Student: The target is a Peptidase S1 domain-containing protein from an unclassified Pseudanabaena, and the sequence may be one domain of it: MNRWFALILIFIPMSVAAAEQQKSVPVQFQGEWNSNLKHCGTNLNDSRLILSAAHIQFYESNGPIKAIVTEGQFELALISKLSGEGGNWLSYRQYRLSADRSKLTDVTNENSKFVRYRCPKNSK
The starting minibinder is: MDDDELVYTNDDDNVSIYASDDGYLISDGDASLYVDNDDNELIFVYYSEKDKRFSFEQEKNPKPRSPAEMIKVIKKYRKLFKELE

Structure prediction before any mutation:
């Protein structure tokens, strides 16, 4: 992007420090995640997580995402309406994405963080 | 977020309300308030700069509120949490 027109652009600094509600899960959070990469594309352990633009799927529950809130590019809070195990319930979770986007840590509980790794796109 | 319909916006206050068949989502740019009519729950979410993480406040079995009352609720929570920081 070092074309001649790039030199005439004036950067407008965006000093937005506040959380931002999103209409869809930002793409860097989307995909399949698992605590054990050998189990990607399978139901061999309980840690499987699939995030899409508006849907979240766990091992034995899934549902629409009702609120999507971000802080910067690496922090995500979700409110989801999950179905499974004979019931429905609201779930609220927050996640932190590693700088290289390879790890998604569930940080909802300050004392019990849970790390998932990004599965390859063709893990089936 | 699927099937949500924008039913209110105020650019001066930066408030938007989205309605769906099972609840409401209110946002003021910094904070979000989700009200679920089926589960009878209200969840407020904001980012705590002090703790460098999101904070969730849950009210189970909330009393019924109009959209105007819900706007007051999000503003009240935002003011309270900003004063704690």
């Amino acid at each position: 992007m070092n074309r001649w027109f790039a030199l005439i652009l004036i950067f407008i600094p965006m000093s937005v420090a506040a959380a931002e509600q999103q209409k869809s899960v930002p793409v860097q959070f989307q995909g399949e995640w698992n605590s054990n990469l050998k189990h990607c594309g399978t139901n061999l352990n309980d840690s499987r997580l699939i995030l899409s633009a508006a849907h979240i799927q766990f091992y034995e529950s899934n549902g629409p995402i009702k609120a999507i809130v971000t802080e910067g590019q690496f922090e995500l809070a979700l409110i989801s309406k999950l179905s499974g195990e004979g019931g429905n319930w609201l779930s609220y979770r927050q996640y932190r994405l590693s700088a290289d986007r390879s790890k998604l840590t569930d940080v909802t509980n300050e004392n019990s963080k849970f790390v998932r790794y990004r599965c390859p796109k063709n893990s089936k | 977020m699927d099937d949500d319909e924008l039913v209110y916006t105020n650019d001066d206050d930066n408030v938007s309300i989205y309605a769906s068949d099972d609840g409401y989502l209110i946002s003021d740019g910094d904070a979000s308030l989700y009200v679920d009519n089926d589960d009878n729950e209200l969840i407020f979410v904001y980012y705590s700069e002090k703790d460098k993480r999101f904070s969730f406040e849950q009210e189970k079995n909330p009393k019924p509120r109009s959209p105007a009352e819900m706007i007051k609720v999000i503003k009240k929570y935002r003011k309270l949490f900003k004063e704690l920081e």
No experiment informs what follows: the structures and the effects on binding are all computed predictions.

Student: Trial 1 makes three mutations: Y34F, R53A and Q58T. In the parent, the best design so far, Y34 on strand 4 rests against the target's K66, I79 and L90. R53 on strand 6 forms a salt bridge with the target's E110, and its side chain hydrogen-bonds to the backbone of V107 and T108. Q58, also on strand 6, makes slight contact with the target's Y92. What happens?

Tutor: The trio is predicted to diminish binding greatly, so the parent stays. The model no longer settles on a trustworthy placement for the binder, so there are no new contacts to read. Alanine cannot replace arginine's charge or hydrogen bonds, which may be part of the cause, but the three changes can't be separated.

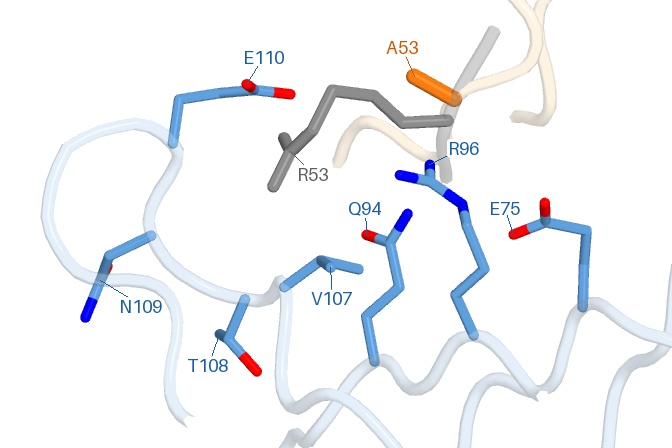
R53A on the binder, with the old side chain gray, the new one orange and the target's residues, including E110, V107 and T108, blue. Dashes in these pictures mark polar contacts in a single prediction; the text follows the consensus of the predictions, so the two can differ.

Student: Trial 2 combines S27E, V35I and V45I. S27 on strand 3 touches the target's Q21. V35 on strand 4 has no steady contact with the target. V45 on strand 5 only grazes the target's V69, A77 and I79. How does it fare?

Tutor: It is predicted to boost binding plainly, and all three mutations carry forward into a new parent. I45 now sits firmly against the target's A77, I79 and Y92, while E27 still touches Q21 and I35 still touches nothing steadily. F54 and F56 give up a few contacts. Isoleucine's extra bulk probably helps fill this greasy patch, though the credit belongs to the trio.

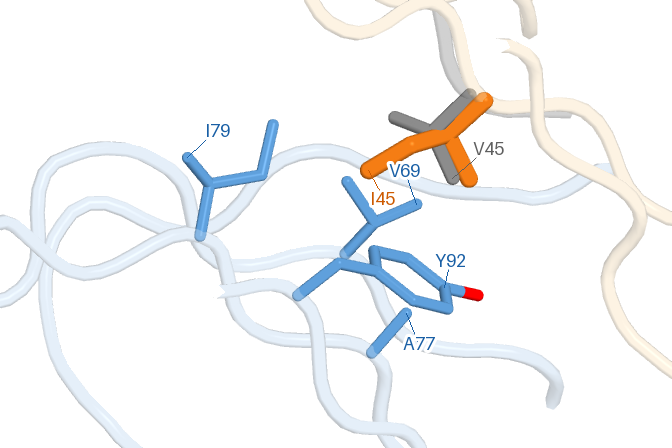
V45I on the binder, facing the target's V69, A77, I79 and Y92.

Student: Trial 3 is a single mutation, D51R, in a loop. D51 has no steady contact with the target. What does arginine do there?

Tutor: It is predicted to diminish binding, so D51 stays. R51 does form a salt bridge with the target's E110, as opposite charges should, and F54 gains contact with Q94. Yet I43 loses Y92, I45 loses A77, and Y47 loses its hydrogen bond to E75. Perhaps those losses outweigh the new charge pair.

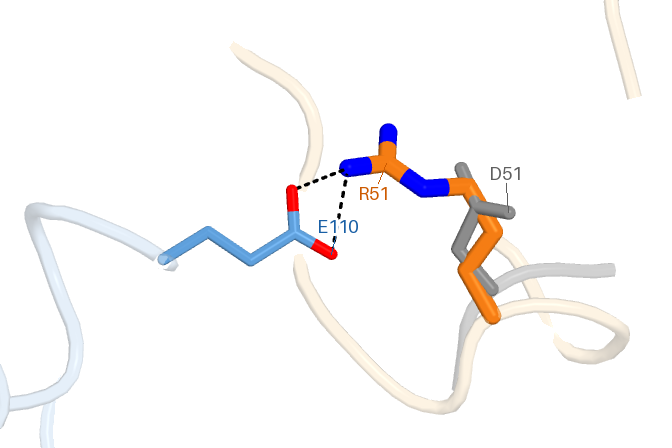
D51R on the binder, near the target's E110.

Student: Trial 4 pairs I43W with I45N, both on strand 5. I43 lies against the target's I79, L90 and Y92, and I45 against A77, I79 and Y92. What is the result?

Tutor: The pair is predicted to diminish binding greatly, and both isoleucines stay. No dependable placement comes out of the model, so the new contacts are unknown. Polar asparagine is a poor match for such a greasy surface, but tryptophan's size may matter too, and the pair doesn't say which hurts more.

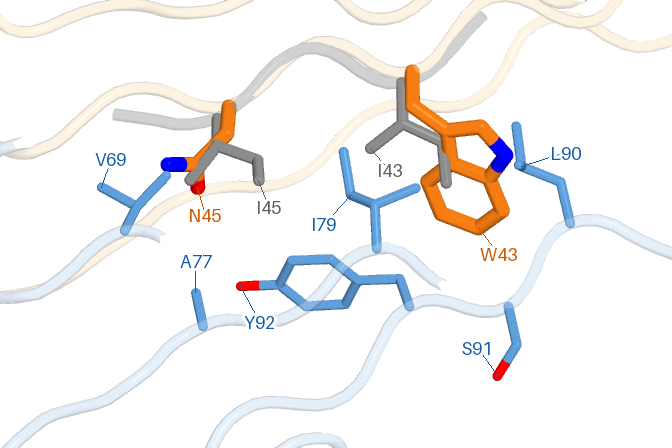
I43W and I45N laid onto the earlier design's pose, with the target's A77, I79, L90 and Y92 among the residues drawn.

Student: Trial 5 changes only Q58W, on strand 6. In this parent Q58 has a slight contact with the target's L90. Does a large aromatic work here?

Tutor: It is predicted to diminish binding greatly, so Q58 stays. The model can't place this binder with any confidence. Since the mutation is alone, the effect is its own: tryptophan is probably too bulky for this spot.

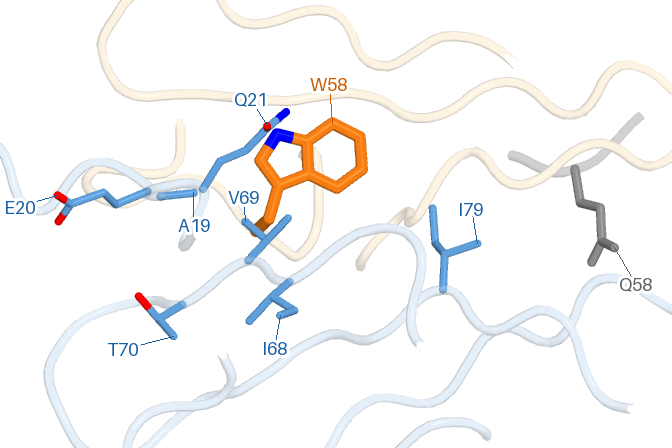
Q58W laid onto the earlier design's pose, with the target's I68, V69, T70 and I79 among the residues drawn.

Student: Trial 6 brings E27Q, R53D and F54K. E27 touches the target's Q21. R53 rests against E110, and its side chain hydrogen-bonds to the backbone of V107 and T108. F54, beside it on strand 6, covers the target's V69, T70, E71, E75, L76 and A77, and its backbone hydrogen-bonds to Q94. What now?

Tutor: Binding is predicted to diminish greatly, and the parent is kept. Again the binder has no reliable position on the target. One likely problem is that D53 would bring a negative charge towards the target's E110, which is also negative. The trial can't apportion blame among the three.

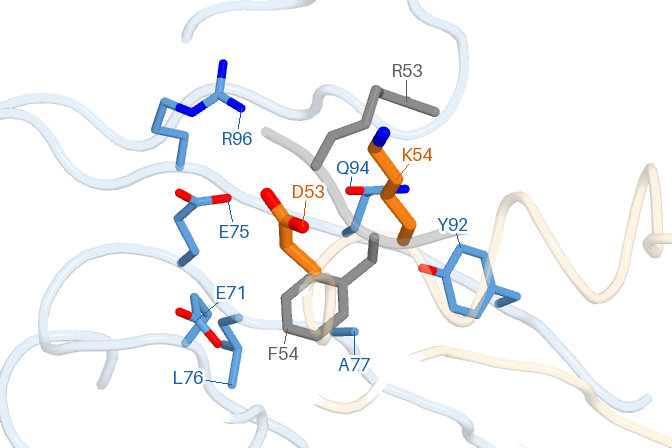
F54K and R53D laid onto the earlier design's pose, with the target's E71, E75, A77 and Q94 among the residues drawn.

Student: Trial 7 tests L25G, E49Q and R53L. L25 on strand 3 touches the target's Q21. E49, in a loop, sits close to the target's E71, a like charge. R53 has the same contacts as in trial 6. Where does this lead?

Tutor: To another large predicted drop in binding, and none of the three is kept. The modelled pose can't be trusted, so any new contacts stay unknown. Leucine has no charge and can't make arginine's side-chain hydrogen bonds, a plausible part of the loss. Any benefit from easing the E49 clash of charges is hidden by the company it keeps.

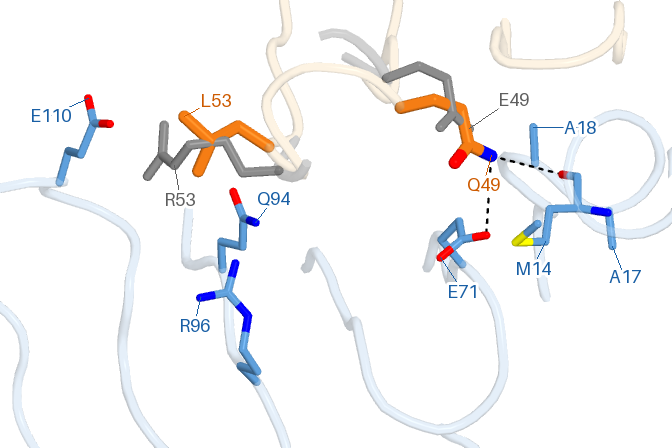
R53L and E49Q on the binder, with the target's E71, Q94 and E110 among the residues drawn.

Student: Trial 8 puts two positive charges on strand 5: E41K and I43R. E41 touches the target's L90, and I43 touches I79, L90 and Y92. How does the target take them?

Tutor: The pair is predicted to diminish binding greatly, so the parent stands. This time there is a pose to read, and it has shifted. K41 has no steady contact, and R43 keeps only L90. Contacts from L25 and S32 to the target's Q21 disappear, as does Y47's hydrogen bond to E75. A charged arginine probably suits this greasy patch badly, though K41 came with it.

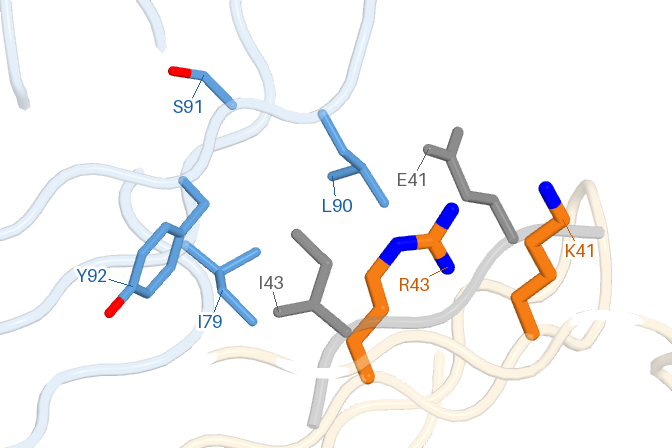
I43R and E41K on the binder, with the target's I79, L90, S91 and Y92.

Student: Trial 9 is D39N alone, in a loop. D39 has only slight contact with the target's K81, N88 and W89. What does removing its charge do?

Tutor: It is predicted to boost binding, and N39 joins the parent. Its side chain now hydrogen-bonds to the backbone of the target's N88. Elsewhere, A31's backbone bonds to Q21, E41 bonds to the backbone of L90, and I43 reaches S91, while L25 loses Q21 and Y47 loses E75. A neutral polar side chain seems to suit this edge of the target.

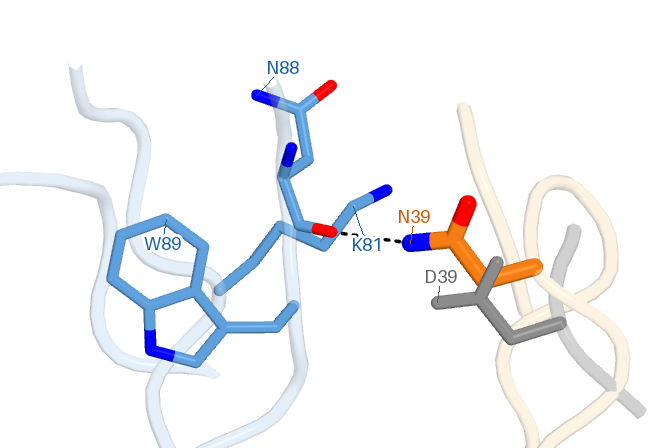
D39N on the binder, beside the target's K81, N88 and W89.

Student: Trial 10 combines A31S, S32K and E49V. On strand 4, A31's backbone and S32 each hydrogen-bond to the target's Q21. In the loop, E49 now rests against the target's A18. What is predicted?

Tutor: Binding is predicted to diminish greatly, and the parent is unchanged. The model gives no placement worth reading. Long, charged lysine may be a poor substitute for small serine beside Q21, but the other two changes could share the blame.

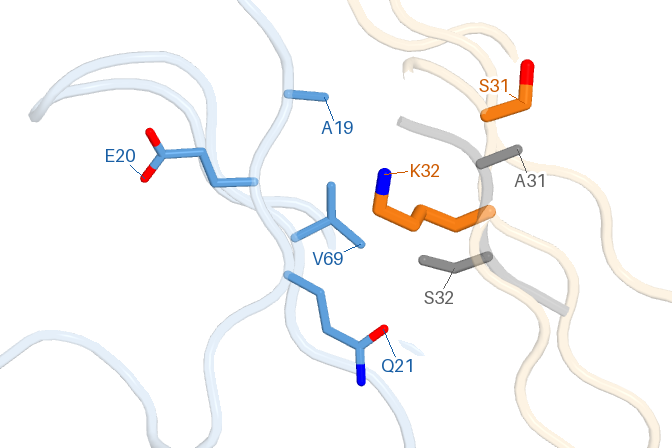
S32K and A31S on the binder, near the target's A19, E20, Q21 and V69.

Student: Trial 11 is M1F, at the binder's loose first residue. M1 touches the target's K23, I65, K66 and I68. Is phenylalanine an improvement?

Tutor: No, it is predicted to diminish binding, and M1 stays. F1 touches A54 instead, while R53 gains E110 and F54 gains E75. The stiff, bulky ring may simply suit this spot less well, but the contacts don't fully explain the result.

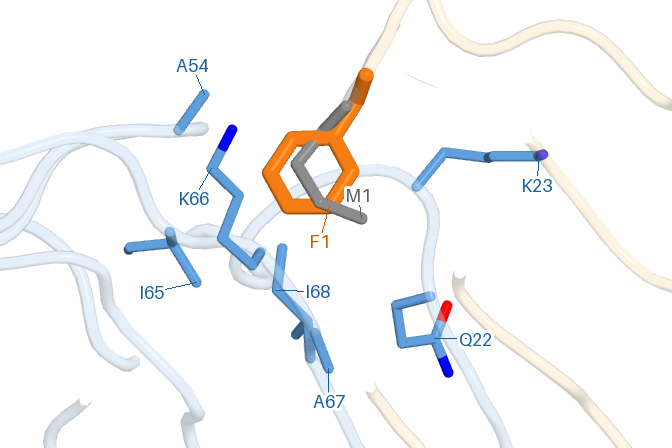
M1F on the binder, with the target's K23, A54, K66 and I68 among the residues drawn.

Student: Trial 12 pairs S32T on strand 4 with L42A on strand 5. S32 hydrogen-bonds to the target's Q21, and L42 has slight contact with L90. What changes?

Tutor: The pair is predicted to boost binding, and both mutations carry forward. T32 keeps the bond to Q21 and also touches the target's V69, probably thanks to threonine's extra methyl group. A42 still only skims L90, and N39 loses its bond to the backbone of N88. Neither mutation was tried alone.

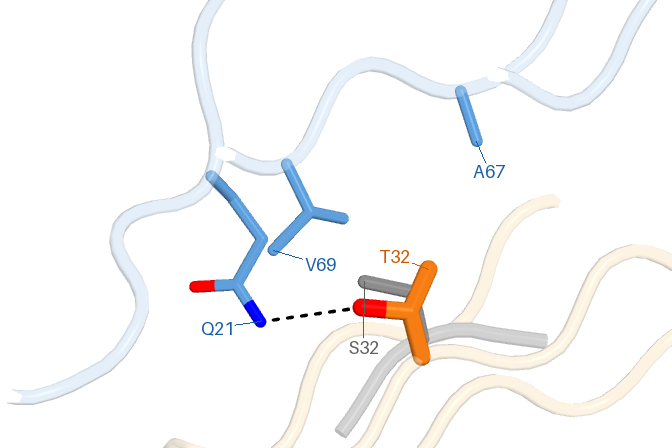
S32T on the binder, near the target's Q21, A67 and V69.

Student: Trial 13 makes G29A and A31G. Both old residues, one in a loop and one on strand 4, hydrogen-bond through their backbones to the target's Q21. Does swapping their sizes matter?

Tutor: It is predicted to diminish binding, so both are dropped. A29 loses its steady contact, while G31 keeps its backbone bond. D28's backbone picks up a bond to Q21 and N39 touches N88, but Q58's side chain loses its bond to the backbone of L90. Glycine may be the better fit at 29, though A31G is not ruled out as the cause.

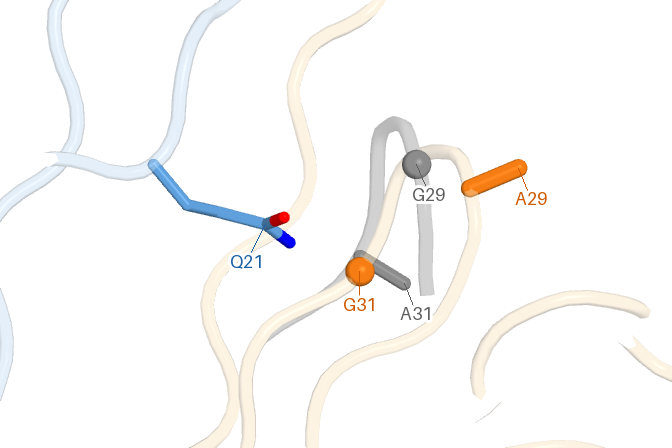
A31G and G29A on the binder, near the target's Q21.

Student: Trial 14 uses D28N, K63R and I71V. D28 on strand 3 grazes the target's Q21. K63, in a loop, and I71, on the helix, have no steady contact. Any effect?

Tutor: Binding is predicted to stay about the same, and the parent is kept. N28 still grazes Q21, and R63 and V71 still touch nothing steadily. These are mild swaps at or beyond the edge of the interface, which fits the flat result.

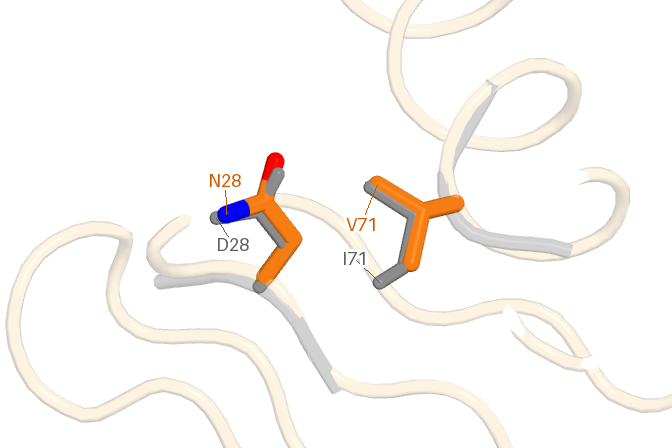
D28N and I71V on the binder, with no target residue close enough to be drawn.

Student: Trial 15 joins D21K, D28Y and I45V. D21, in a loop, forms a salt bridge with the target's K66. D28 grazes Q21, and I45 lies against A77, I79 and Y92. What follows?

Tutor: The trio is predicted to diminish binding, and the parent holds. K21 and Y28 have no steady contact, V45 no longer reaches A77, and Q58 loses its bond to L90's backbone, though F54 gains E75. K21 puts a positive charge near the positive K66, a likely handicap, but the smaller V45 may also contribute.

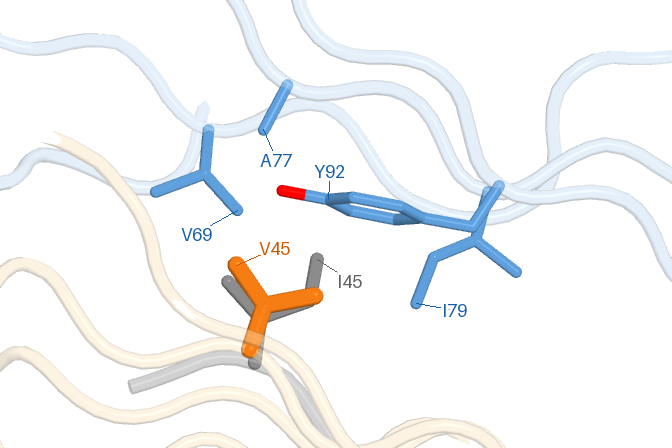
I45V on the binder, facing the target's V69, A77, I79 and Y92.

Student: Trial 16 goes the other way in size, with I45F alone. The old contacts are the same: A77, I79 and Y92. Does a bigger greasy side chain do more?

Tutor: It is predicted to diminish binding greatly, so I45 remains. F45 touches all three residues and V69 as well, yet T32 loses V69 and Q58 loses L90. The ring is probably too large here and disturbs its neighbours.

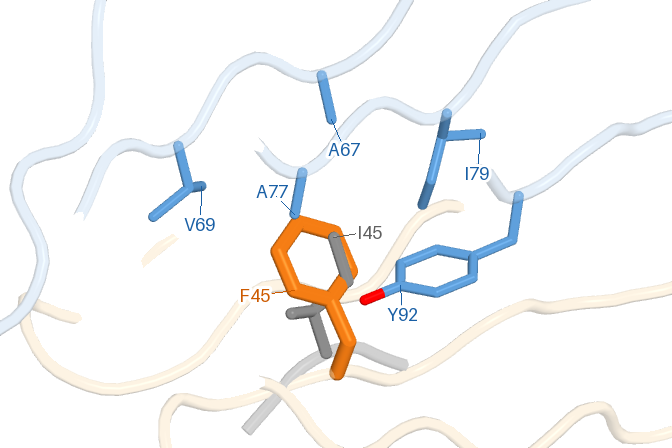
I45F on the binder, with the target's A67, V69, A77, I79 and Y92.

Student: Trial 17 is Y18F, on strand 2. Y18 has slight contact with the target's K23. Is its hydroxyl needed?

Tutor: Apparently not: binding is predicted to be about unchanged, and the parent keeps Y18. F18 rests more fully against K23, but that brings no clear gain.

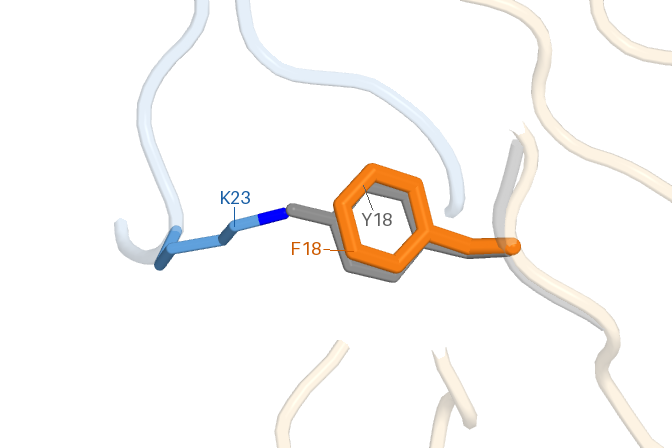
Y18F on the binder, near the target's K23.

Student: Trial 18 returns to the first residue with M1E. M1 touches the target's K23, K66 and I68. What does a negative charge do among those lysines?

Tutor: Binding is again predicted to be about the same, and M1 stays. E1 makes no steady contact, and D21 loses its salt bridge with K66. This loose end probably contributes little, so losing its contacts costs little.

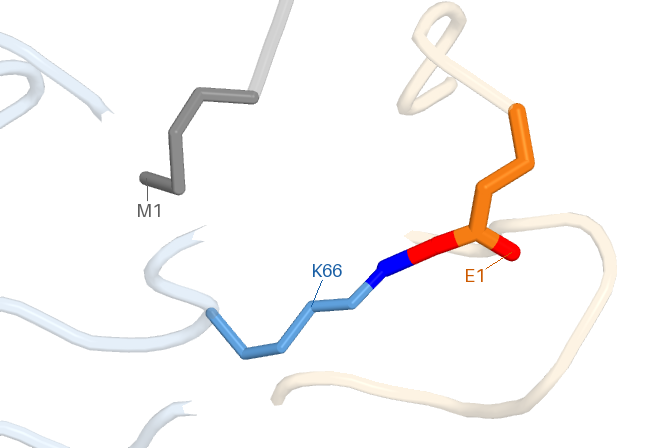
M1E, with the old binder laid onto the new pose, near the target's K66.

Student: So which design is the overall best?

Tutor: The parent from trial 12, carrying S27E, V35I, V45I, D39N, S32T and L42A. Its binding is predicted to be far stronger than the starting design's. Its sequence is: MDDDELVYTNDDDNVSIYASDDGYLIEDGDATLYIDNDNNEAIFIYYSEKDKRFSFEQEKNPKPRSPAEMIKVIKKYRKLFKELE

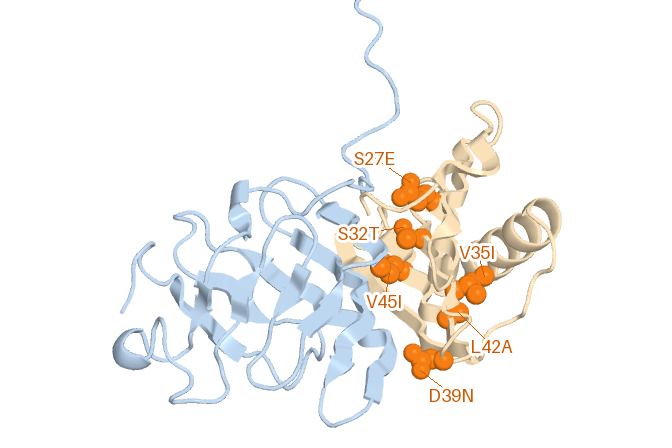
The whole final complex, with the target pale blue, the binder pale orange and the side chains that differ from the start as orange spheres.

Student: What does this target want from a binder?

Tutor: The predictions favor a greasy centre of the right size. Isoleucine suits 45, facing the target's A77, I79 and Y92: phenylalanine alone was much worse, and valine and asparagine each sat in losing combinations. Keep isoleucine at 43 too, since tryptophan and arginine fell in losing pairs. Keep the aromatic F54, whose one replacement, lysine, also failed in company.

Around that centre, polar groups need to match. Backbone bonds from 29 and 31 and a threonine at 32 serve the target's Q21. Asparagine suits 39, and glutamine suits 58, where tryptophan is clearly to be avoided. Acidic residues at 21, 22, 36 and 38 face the target's K66 and K81, though only 21 was tested, and only in a trio. Arginine at 53 looks worth keeping: alanine, aspartate and leucine all sat in losing trios, although R53 has no steady contact in the final model.

Position 1 tolerates glutamate but not phenylalanine, and 18 accepts tyrosine or phenylalanine. Above all, don't judge a mutation by one new contact: R51 gained a salt bridge and F45 an extra neighbour, yet both were predicted to weaken binding.